The target is the secretion system C-terminal sorting domain-containing protein from Flavobacteriaceae.

Target sequence: MFVLNNGAVTDIVIDGTNLGTADNTIAGFSYYPNPTTGVLNLRSVDNIENVSIYNLLGQRVMDSRVDATSSQLDVSALSPGTYLMKVSVNGQIGTYKVLKD

Starting nanobody, numbered sequentially along the chain: EVQLQASGGGFVQPGGSLRLSCAASGSTFSDTPWGWFRQAPGKEREFVSAIDNPYYNKSYYADSVKGRFTISRDNSKNTVYLQMNSLRAEDTATYYCAPGYAGLFDDDFKYWGQGTQVTVSS

The two are predicted to dock like this:
Amino acid sequence: MFVLNNGAVTDIVIDGTNLGTADNTIAGFSYYPNPTTGVLNLRSVDNIENVSIYNLLGQRVMDSRVDATSSQLDVSALSPGTYLMKVSVNGQIGTYKVLKD
Amino acid sequence: EVQLQASGGGFVQPGGSLRLSCAASGSTFSDTPWGWFRQAPGKEREFVSAIDNPYYNKSYYADSVKGRFTISRDNSKNTVYLQMNSLRAEDTATYYCAPGYAGLFDDDFKYWGQGTQVTVSS
Repeated sequence: MFVLNNGAVTDIVIDGTNLGTADNTIAGFSYYPNPTTGVLNLRSVDNIENVSIYNLLGQRVMDSRVDATSSQLDVSALSPGTYLMKVSVNGQIGTYKVLKD
Repeated sequence: EVQLQASGGGFVQPGGSLRLSCAASGSTFSDTPWGWFRQAPGKEREFVSAIDNPYYNKSYYADSVKGRFTISRDNSKNTVYLQMNSLRAEDTATYYCAPGYAGLFDDDFKYWGQGTQVTVSS
């Protein structure tokens, strides 16, 4: 199933209910591909300040200062699995699910 | 409303074993990473273990429980399990089940449920 909400964590569903209660998305931000095999392209209408990626242990496995409206992240060193990416744009934090194959 | 029902806790002596279970419902159970978290009195909730989508065939453990705890899932029953062996006093806590990434929302995740109490004492 394609993620219609730009991969934001708001699609966590148990029994039809989203588990997030806050807006977890940033207007004008996108990332691709997802799933990725090694490269994650970031694009935003506004300046991307910082991007962090976490594994399910809660460990930060990537932290990158971007300060641009686009960037490529090399995630090839990440083992296959589900990750969460936190993106900062204009002081707003967006949280996104990243699938690494 | 969704109810994350963790069960199987109890009182046990050091070295003992318990098996926790958590039943969830919903159409996305199979695709969801699931996790176990715990909170001892006066401490912040901490990650214990997670099991990813079966496609990735991966499980994760906090260093403090690695080798003693085993996470598993049964997608036909929408249930996640935590087998806890060689229990220690330090394992005393309320245990919660949640999506594996729930701890990354810090205070924004509202669906921790009641949890199940595990008490390890002589």

However plausible, all structures and binding effects here are computed, not measured.

Q: Does the G26T+L104F mutant gain or lose predicted affinity relative to the starting sequence?

A: Neither, so the start remains the parent sequence. In CDR1, T26 rests against target I14, which glycine only grazed, but binder T28 loses its hydrogen bond to target V13. In CDR3, F104 keeps leucine's contacts with target Y54, G58 and L84 but drops the backbone hydrogen bond to K86.

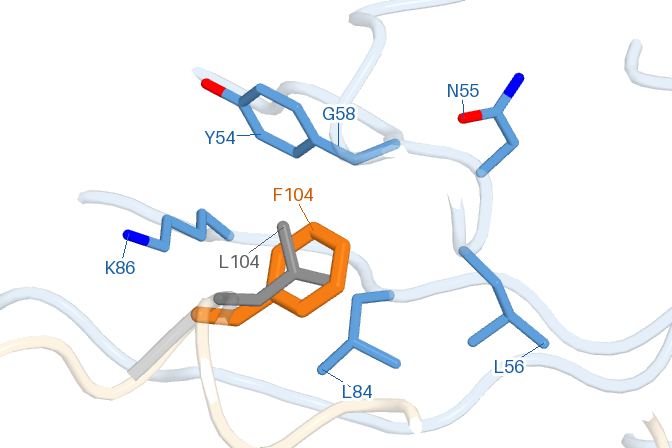
L104F near target Y54, G58, L84 and K86, with the old side chain gray, the new one orange and target residues blue. Dashes in these pictures mark polar contacts in a single prediction; only those that persist from model to model count as bonds in the text.

Q: With G100F, would the modelled binder hold the target more firmly?

A: No, less firmly. This CDR3 glycine only brushes target L56, while phenylalanine presses against L56 and L84. The binder moves, though, and its Y101 loses target L56, suggesting that the ring competes with its neighbor for space.

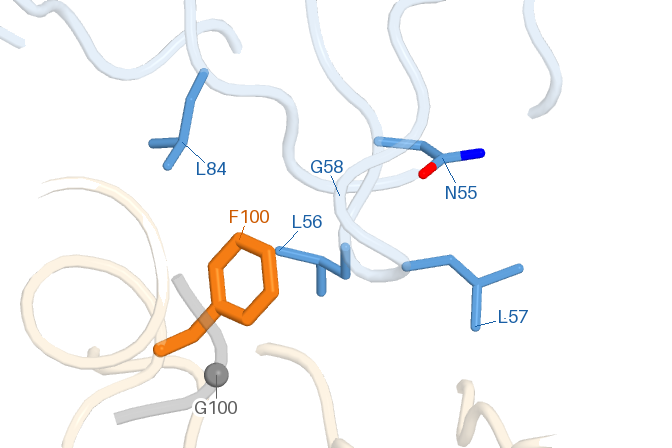
G100F near target L56 and L84.

Q: How does F109W+Y111L alter predicted recognition of the target?

A: It worsens. Both original CDR3 rings lie against target L19. In the mutant, W109 finds no lasting partner and L111 meets target I12 instead, so uncovering the hydrophobic L19 may be the cost.

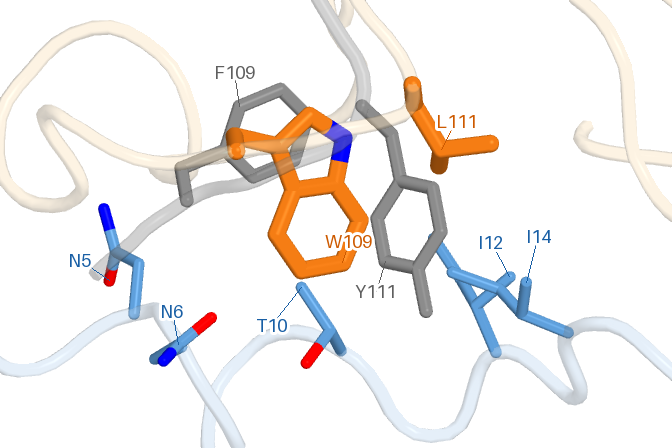
F109W+Y111L near target I12 and I14, with the old binder overlaid on the new pose.

Q: Could P33I cost the binder some of its predicted grip?

A: Yes, a great deal. This CDR1 proline sits against target L56 and T82. With isoleucine, no reliable binding arrangement emerges, so there are no new contacts to explain the loss.

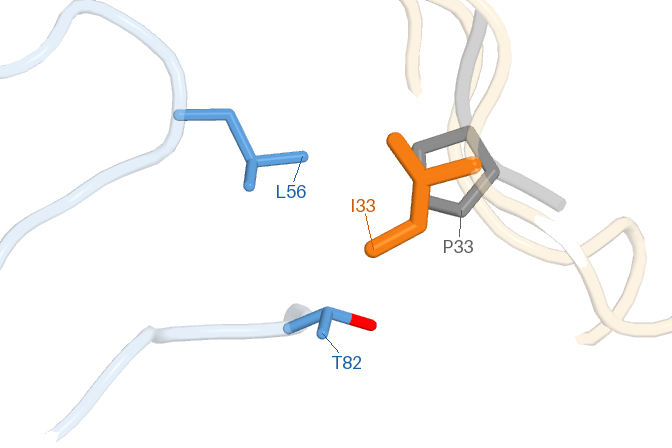
P33I with target L56 and T82.

Q: Is G100L predicted to raise or lower affinity?

A: It lowers it sharply, and the binder can no longer be placed with confidence. Taken with the phenylalanine mutant, this suggests that bulky side chains fit poorly in this CDR3 spot beside target L56.

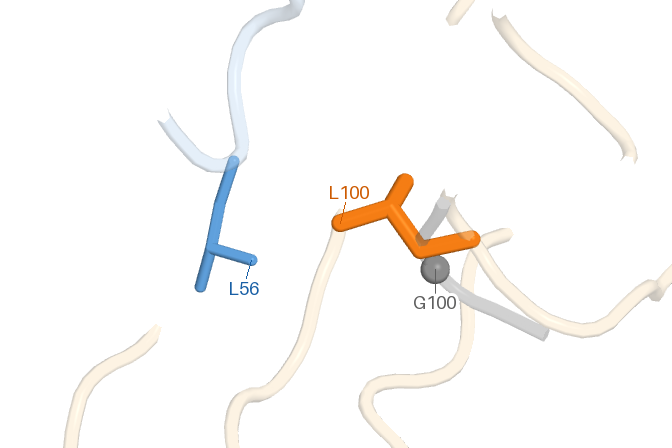
G100L with target L56.

Q: Would T28E+Y101V give a firmer hold in the model?

A: No, a weaker one. In CDR1, glutamate gives up threonine's hydrogen bond to the target V13 backbone. In CDR3, the shorter valine keeps target L56 and L84 but loses tyrosine's reach to V9 and I12. Either loss could matter.

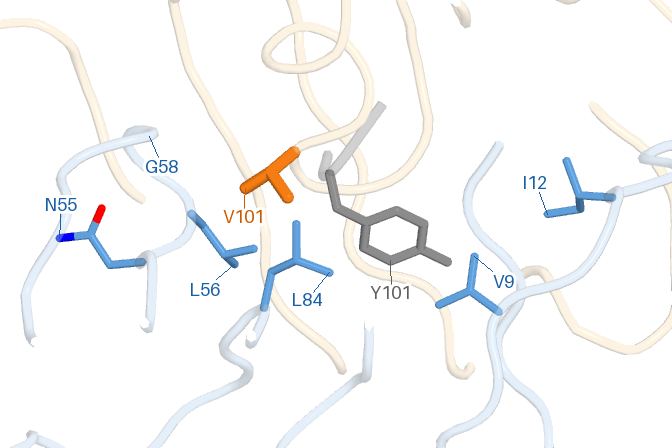
Y101V near target V9, I12, L56 and L84.

Q: What does L104F alone do to predicted recognition?

A: Very little, so the parent sequence is still the original. Phenylalanine covers target Y54, G58 and L84 as leucine does, and trades the backbone hydrogen bond to K86 for packing against it. The site seems to accept either hydrophobic shape.

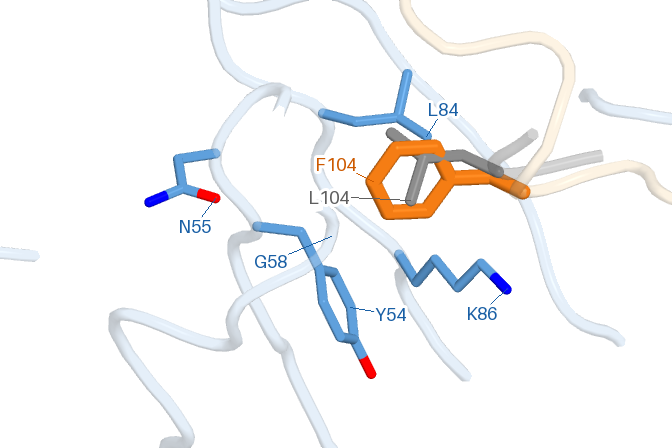
L104F near target Y54, G58, L84 and K86.

Q: Could G100P+Y101W loosen the modelled grip?

A: No, the grip tightens, and this mutant becomes the parent sequence. Proline nestles against target L56 and may stiffen CDR3. Tryptophan leaves target V9 and I12, keeps L56 and L84, and adds L19, T82, Y83 and K97, plus a hydrogen bond to the N55 backbone. A broad ring with a hydrogen-bond donor plausibly suits this largely hydrophobic patch, though the two changes cannot be credited separately.

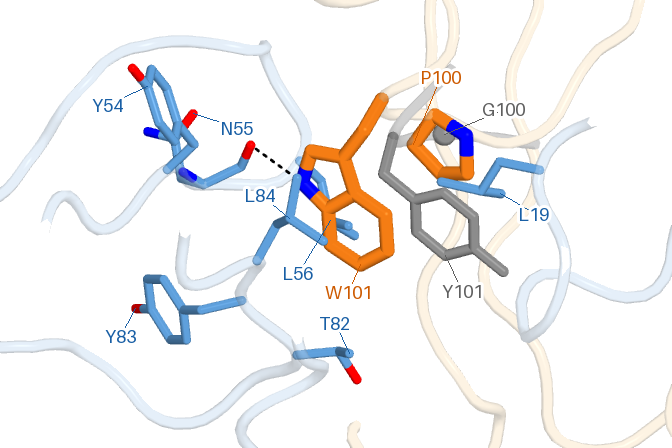
G100P+Y101W near target L19, N55, L56, T82, Y83 and L84.

Q: Does N53I gain or lose predicted affinity against the new parent sequence?

A: It gains, and the change is carried forward. Asparagine and isoleucine at this CDR2 position both only skim target T82. The binder settles a little differently, but the contacts do not explain the gain.

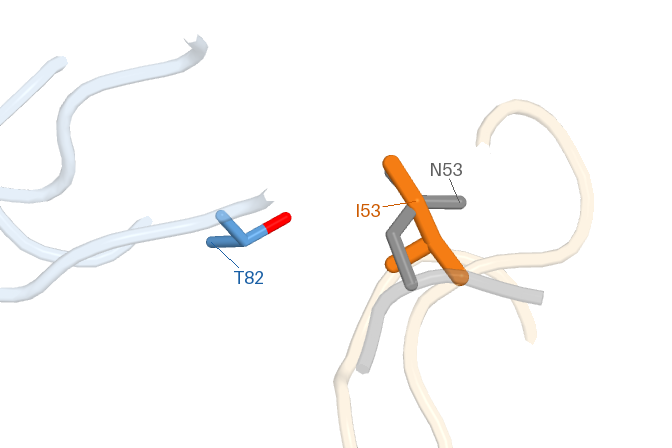
N53I near target T82.

Q: With P33E+Y55F, is the binder expected to hold on more firmly?

A: No, about as firmly as before, so neither change is kept. E33 retains proline's contacts, hydrogen-bonds to target T82 and forms a salt bridge with K97. In CDR2, F55 is as marginal to target D101 as tyrosine was. Meanwhile binder W101 loses target L19, N55 and L56, perhaps cancelling the polar gains.

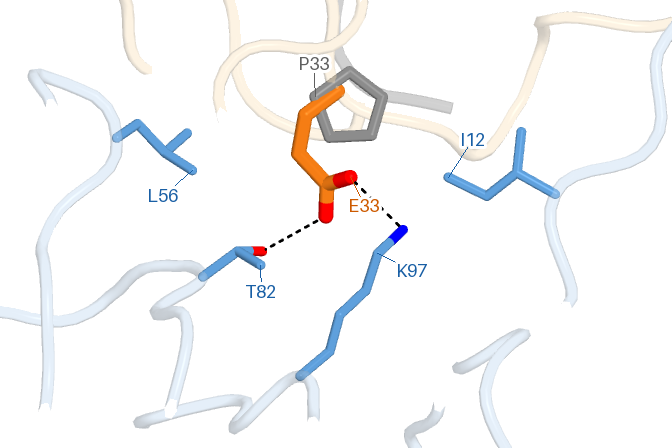
P33E near target L56, T82 and K97.

Q: How does P100Y+W101Y affect recognition in the model?

A: It becomes far worse. Y100 spreads over target L56 and L84, while Y101 turns to V9, I12 and the L19 backbone, abandoning tryptophan's site around N55, T82 and Y83. A large residue at binder position 100 may again be displacing its neighbor.

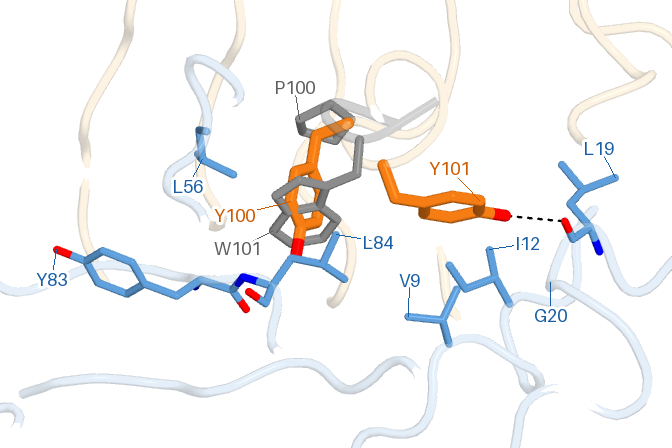
P100Y+W101Y near target V9, I12, L19, L56 and L84.

Q: Could Y111W cost any predicted grip?

A: No, it stays about the same, and the change is set aside. The CDR3 ring moves from target I14 to L4 and V9, apparently swapping one hydrophobic contact for another.

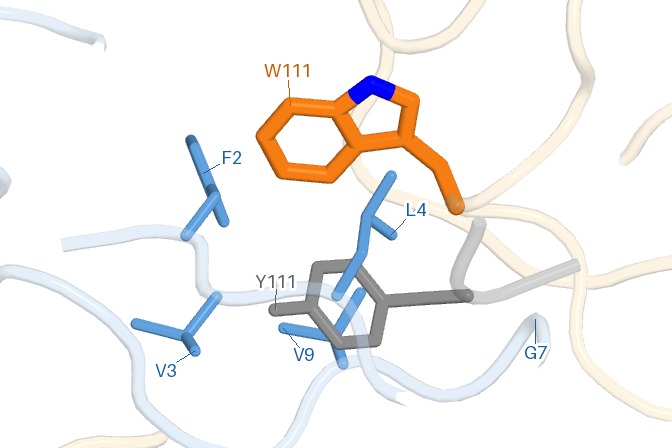
Y111W near target L4 and V9, with the old binder overlaid on the new pose.

Q: Does computed affinity rise or fall with K110F?

A: Neither, so the lysine stays. It only grazes target F2 from CDR3, whereas phenylalanine leans on target I12. Binder W101 loses target L19, which may offset the new contact.

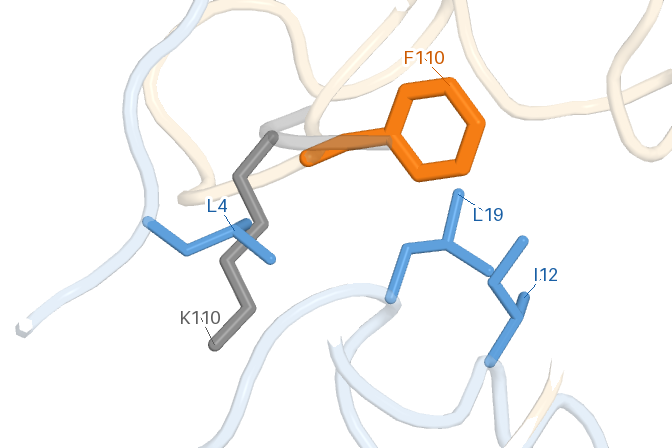
K110F near target I12 and L19, with the old binder overlaid on the new pose.

Q: Would Y55R+L104I make the predicted hold firmer?

A: Yes, and both changes join the parent sequence. In CDR2, arginine forms a salt bridge with target D101, which tyrosine hardly reached, and binder Y56 now packs against D101 too. I104 keeps leucine's contacts with target Y54 and G58. The charge pairing is an appealing explanation, but neither change is tested alone.

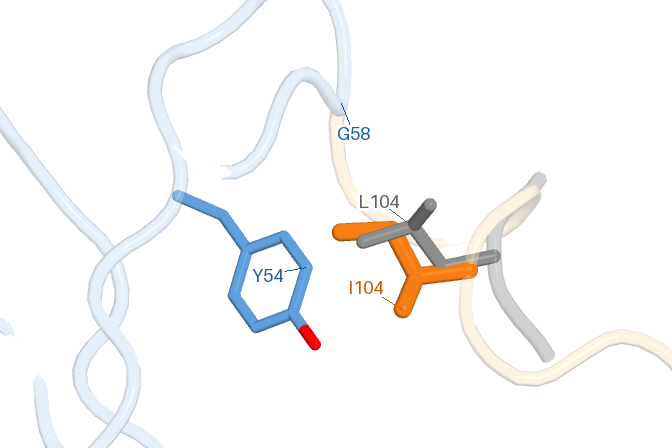
L104I near target Y54 and G58, with the old binder overlaid on the new pose.

Q: How does D108S alter modelled recognition?

A: It is essentially unchanged, and the change is not kept. Neither aspartate nor serine at this CDR3 position stays in touch with the target, so the charge seems to matter little.

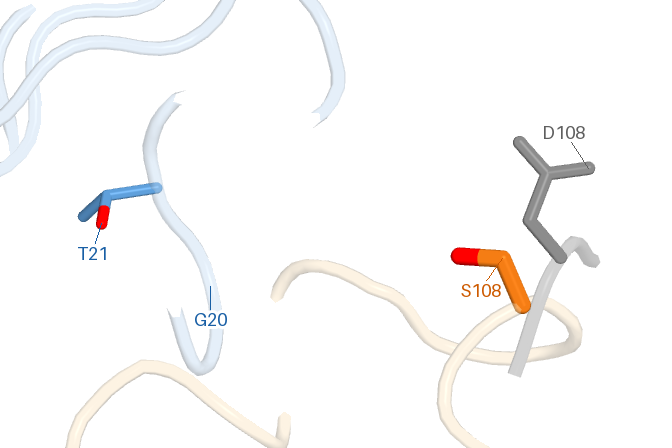
D108S with target G20 and T21.

Q: Could A50S weaken the computed grip?

A: No, it stays much as before, and alanine is retained. Serine sits closer against target L56 from CDR2 and hydrogen-bonds to its backbone. That bond may only repay the cost of taking a hydroxyl out of water.

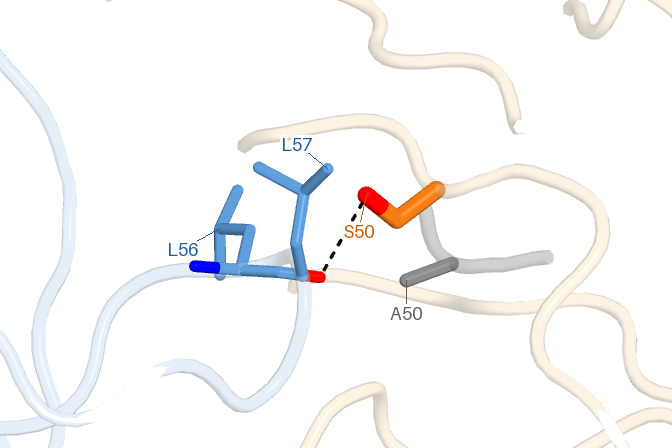
A50S near target L56 and L57.

Q: Does combining A50S+D108S gain or lose predicted affinity?

A: Neither, and the parent sequence stands. S50 again bonds to the target L56 backbone and S108 has no stable partner, just as in the single mutants.

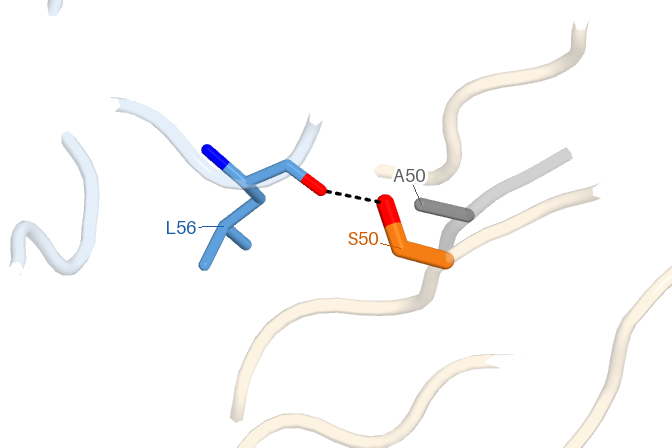
A50S beside target L56.

Q: With I51Y+P100D, would the modelled binder hold on more firmly?

A: No, less firmly. In CDR2, Y51 loses isoleucine's faint contact with target L56. D100 still meets L56, but puts a charge against a hydrophobic side chain and gives up proline's rigidity. Binder I104 also loses target Y54, and either change could be responsible.

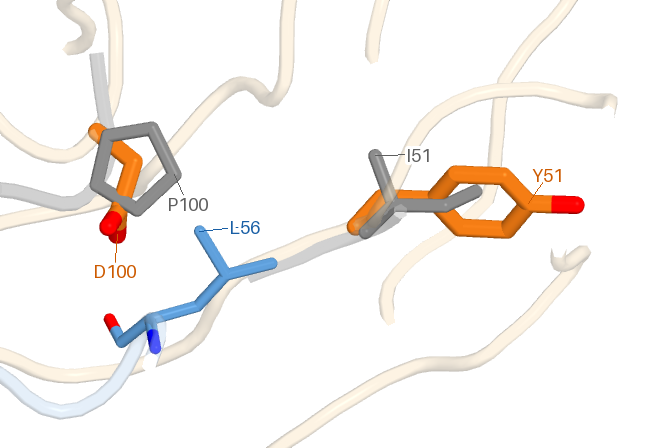
I51Y+P100D near target L56.

The best design overall carries N53I+Y55R+G100P+Y101W+L104I, and is predicted to bind far better than the start, with a confidently modelled interface.

Final sequence: EVQLQASGGGFVQPGGSLRLSCAASGSTFSDTPWGWFRQAPGKEREFVSAIDIPRYNKSYYADSVKGRFTISRDNSKNTVYLQMNSLRAEDTATYYCAPPWAGIFDDDFKYWGQGTQVTVSS

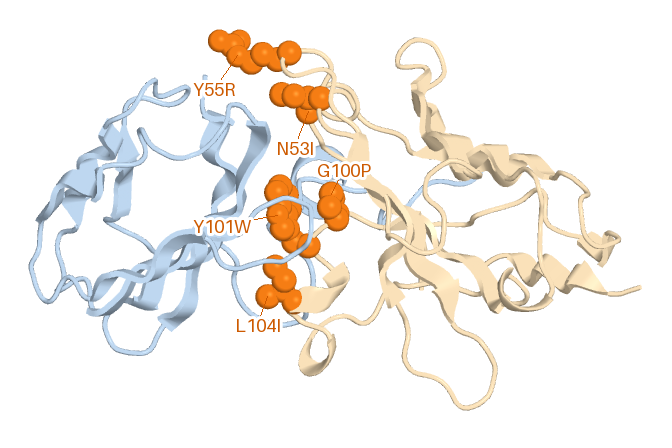
The final complex, with the target pale blue, the binder pale orange and side chains that differ from the start as orange spheres.

The predictions favor a binder that surrounds target L56 and L57 with P33, F47, Y60 and P100, and lays W101 across target L56, T82, Y83 and L84 with a hydrogen bond to the N55 backbone. They favor hydrophobic residues at binder position 104 for target Y54 and G58, and aromatic rings at 105, 109 and 111 around target L19. On the polar side, binder D52, Y56 and K58 hydrogen-bond to target T82, D101 and the P80 backbone respectively, while R55 supplies a positive charge for target D101. Isoleucine is preferred at binder position 53, for reasons that remain unclear.

The predictions argue against isoleucine at binder position 33 and bulky residues at 100. More tentatively, since these changes come in pairs, they disfavor aspartate at 100, shrinking the residue at 101, and replacing the rings at 109 and 111 together.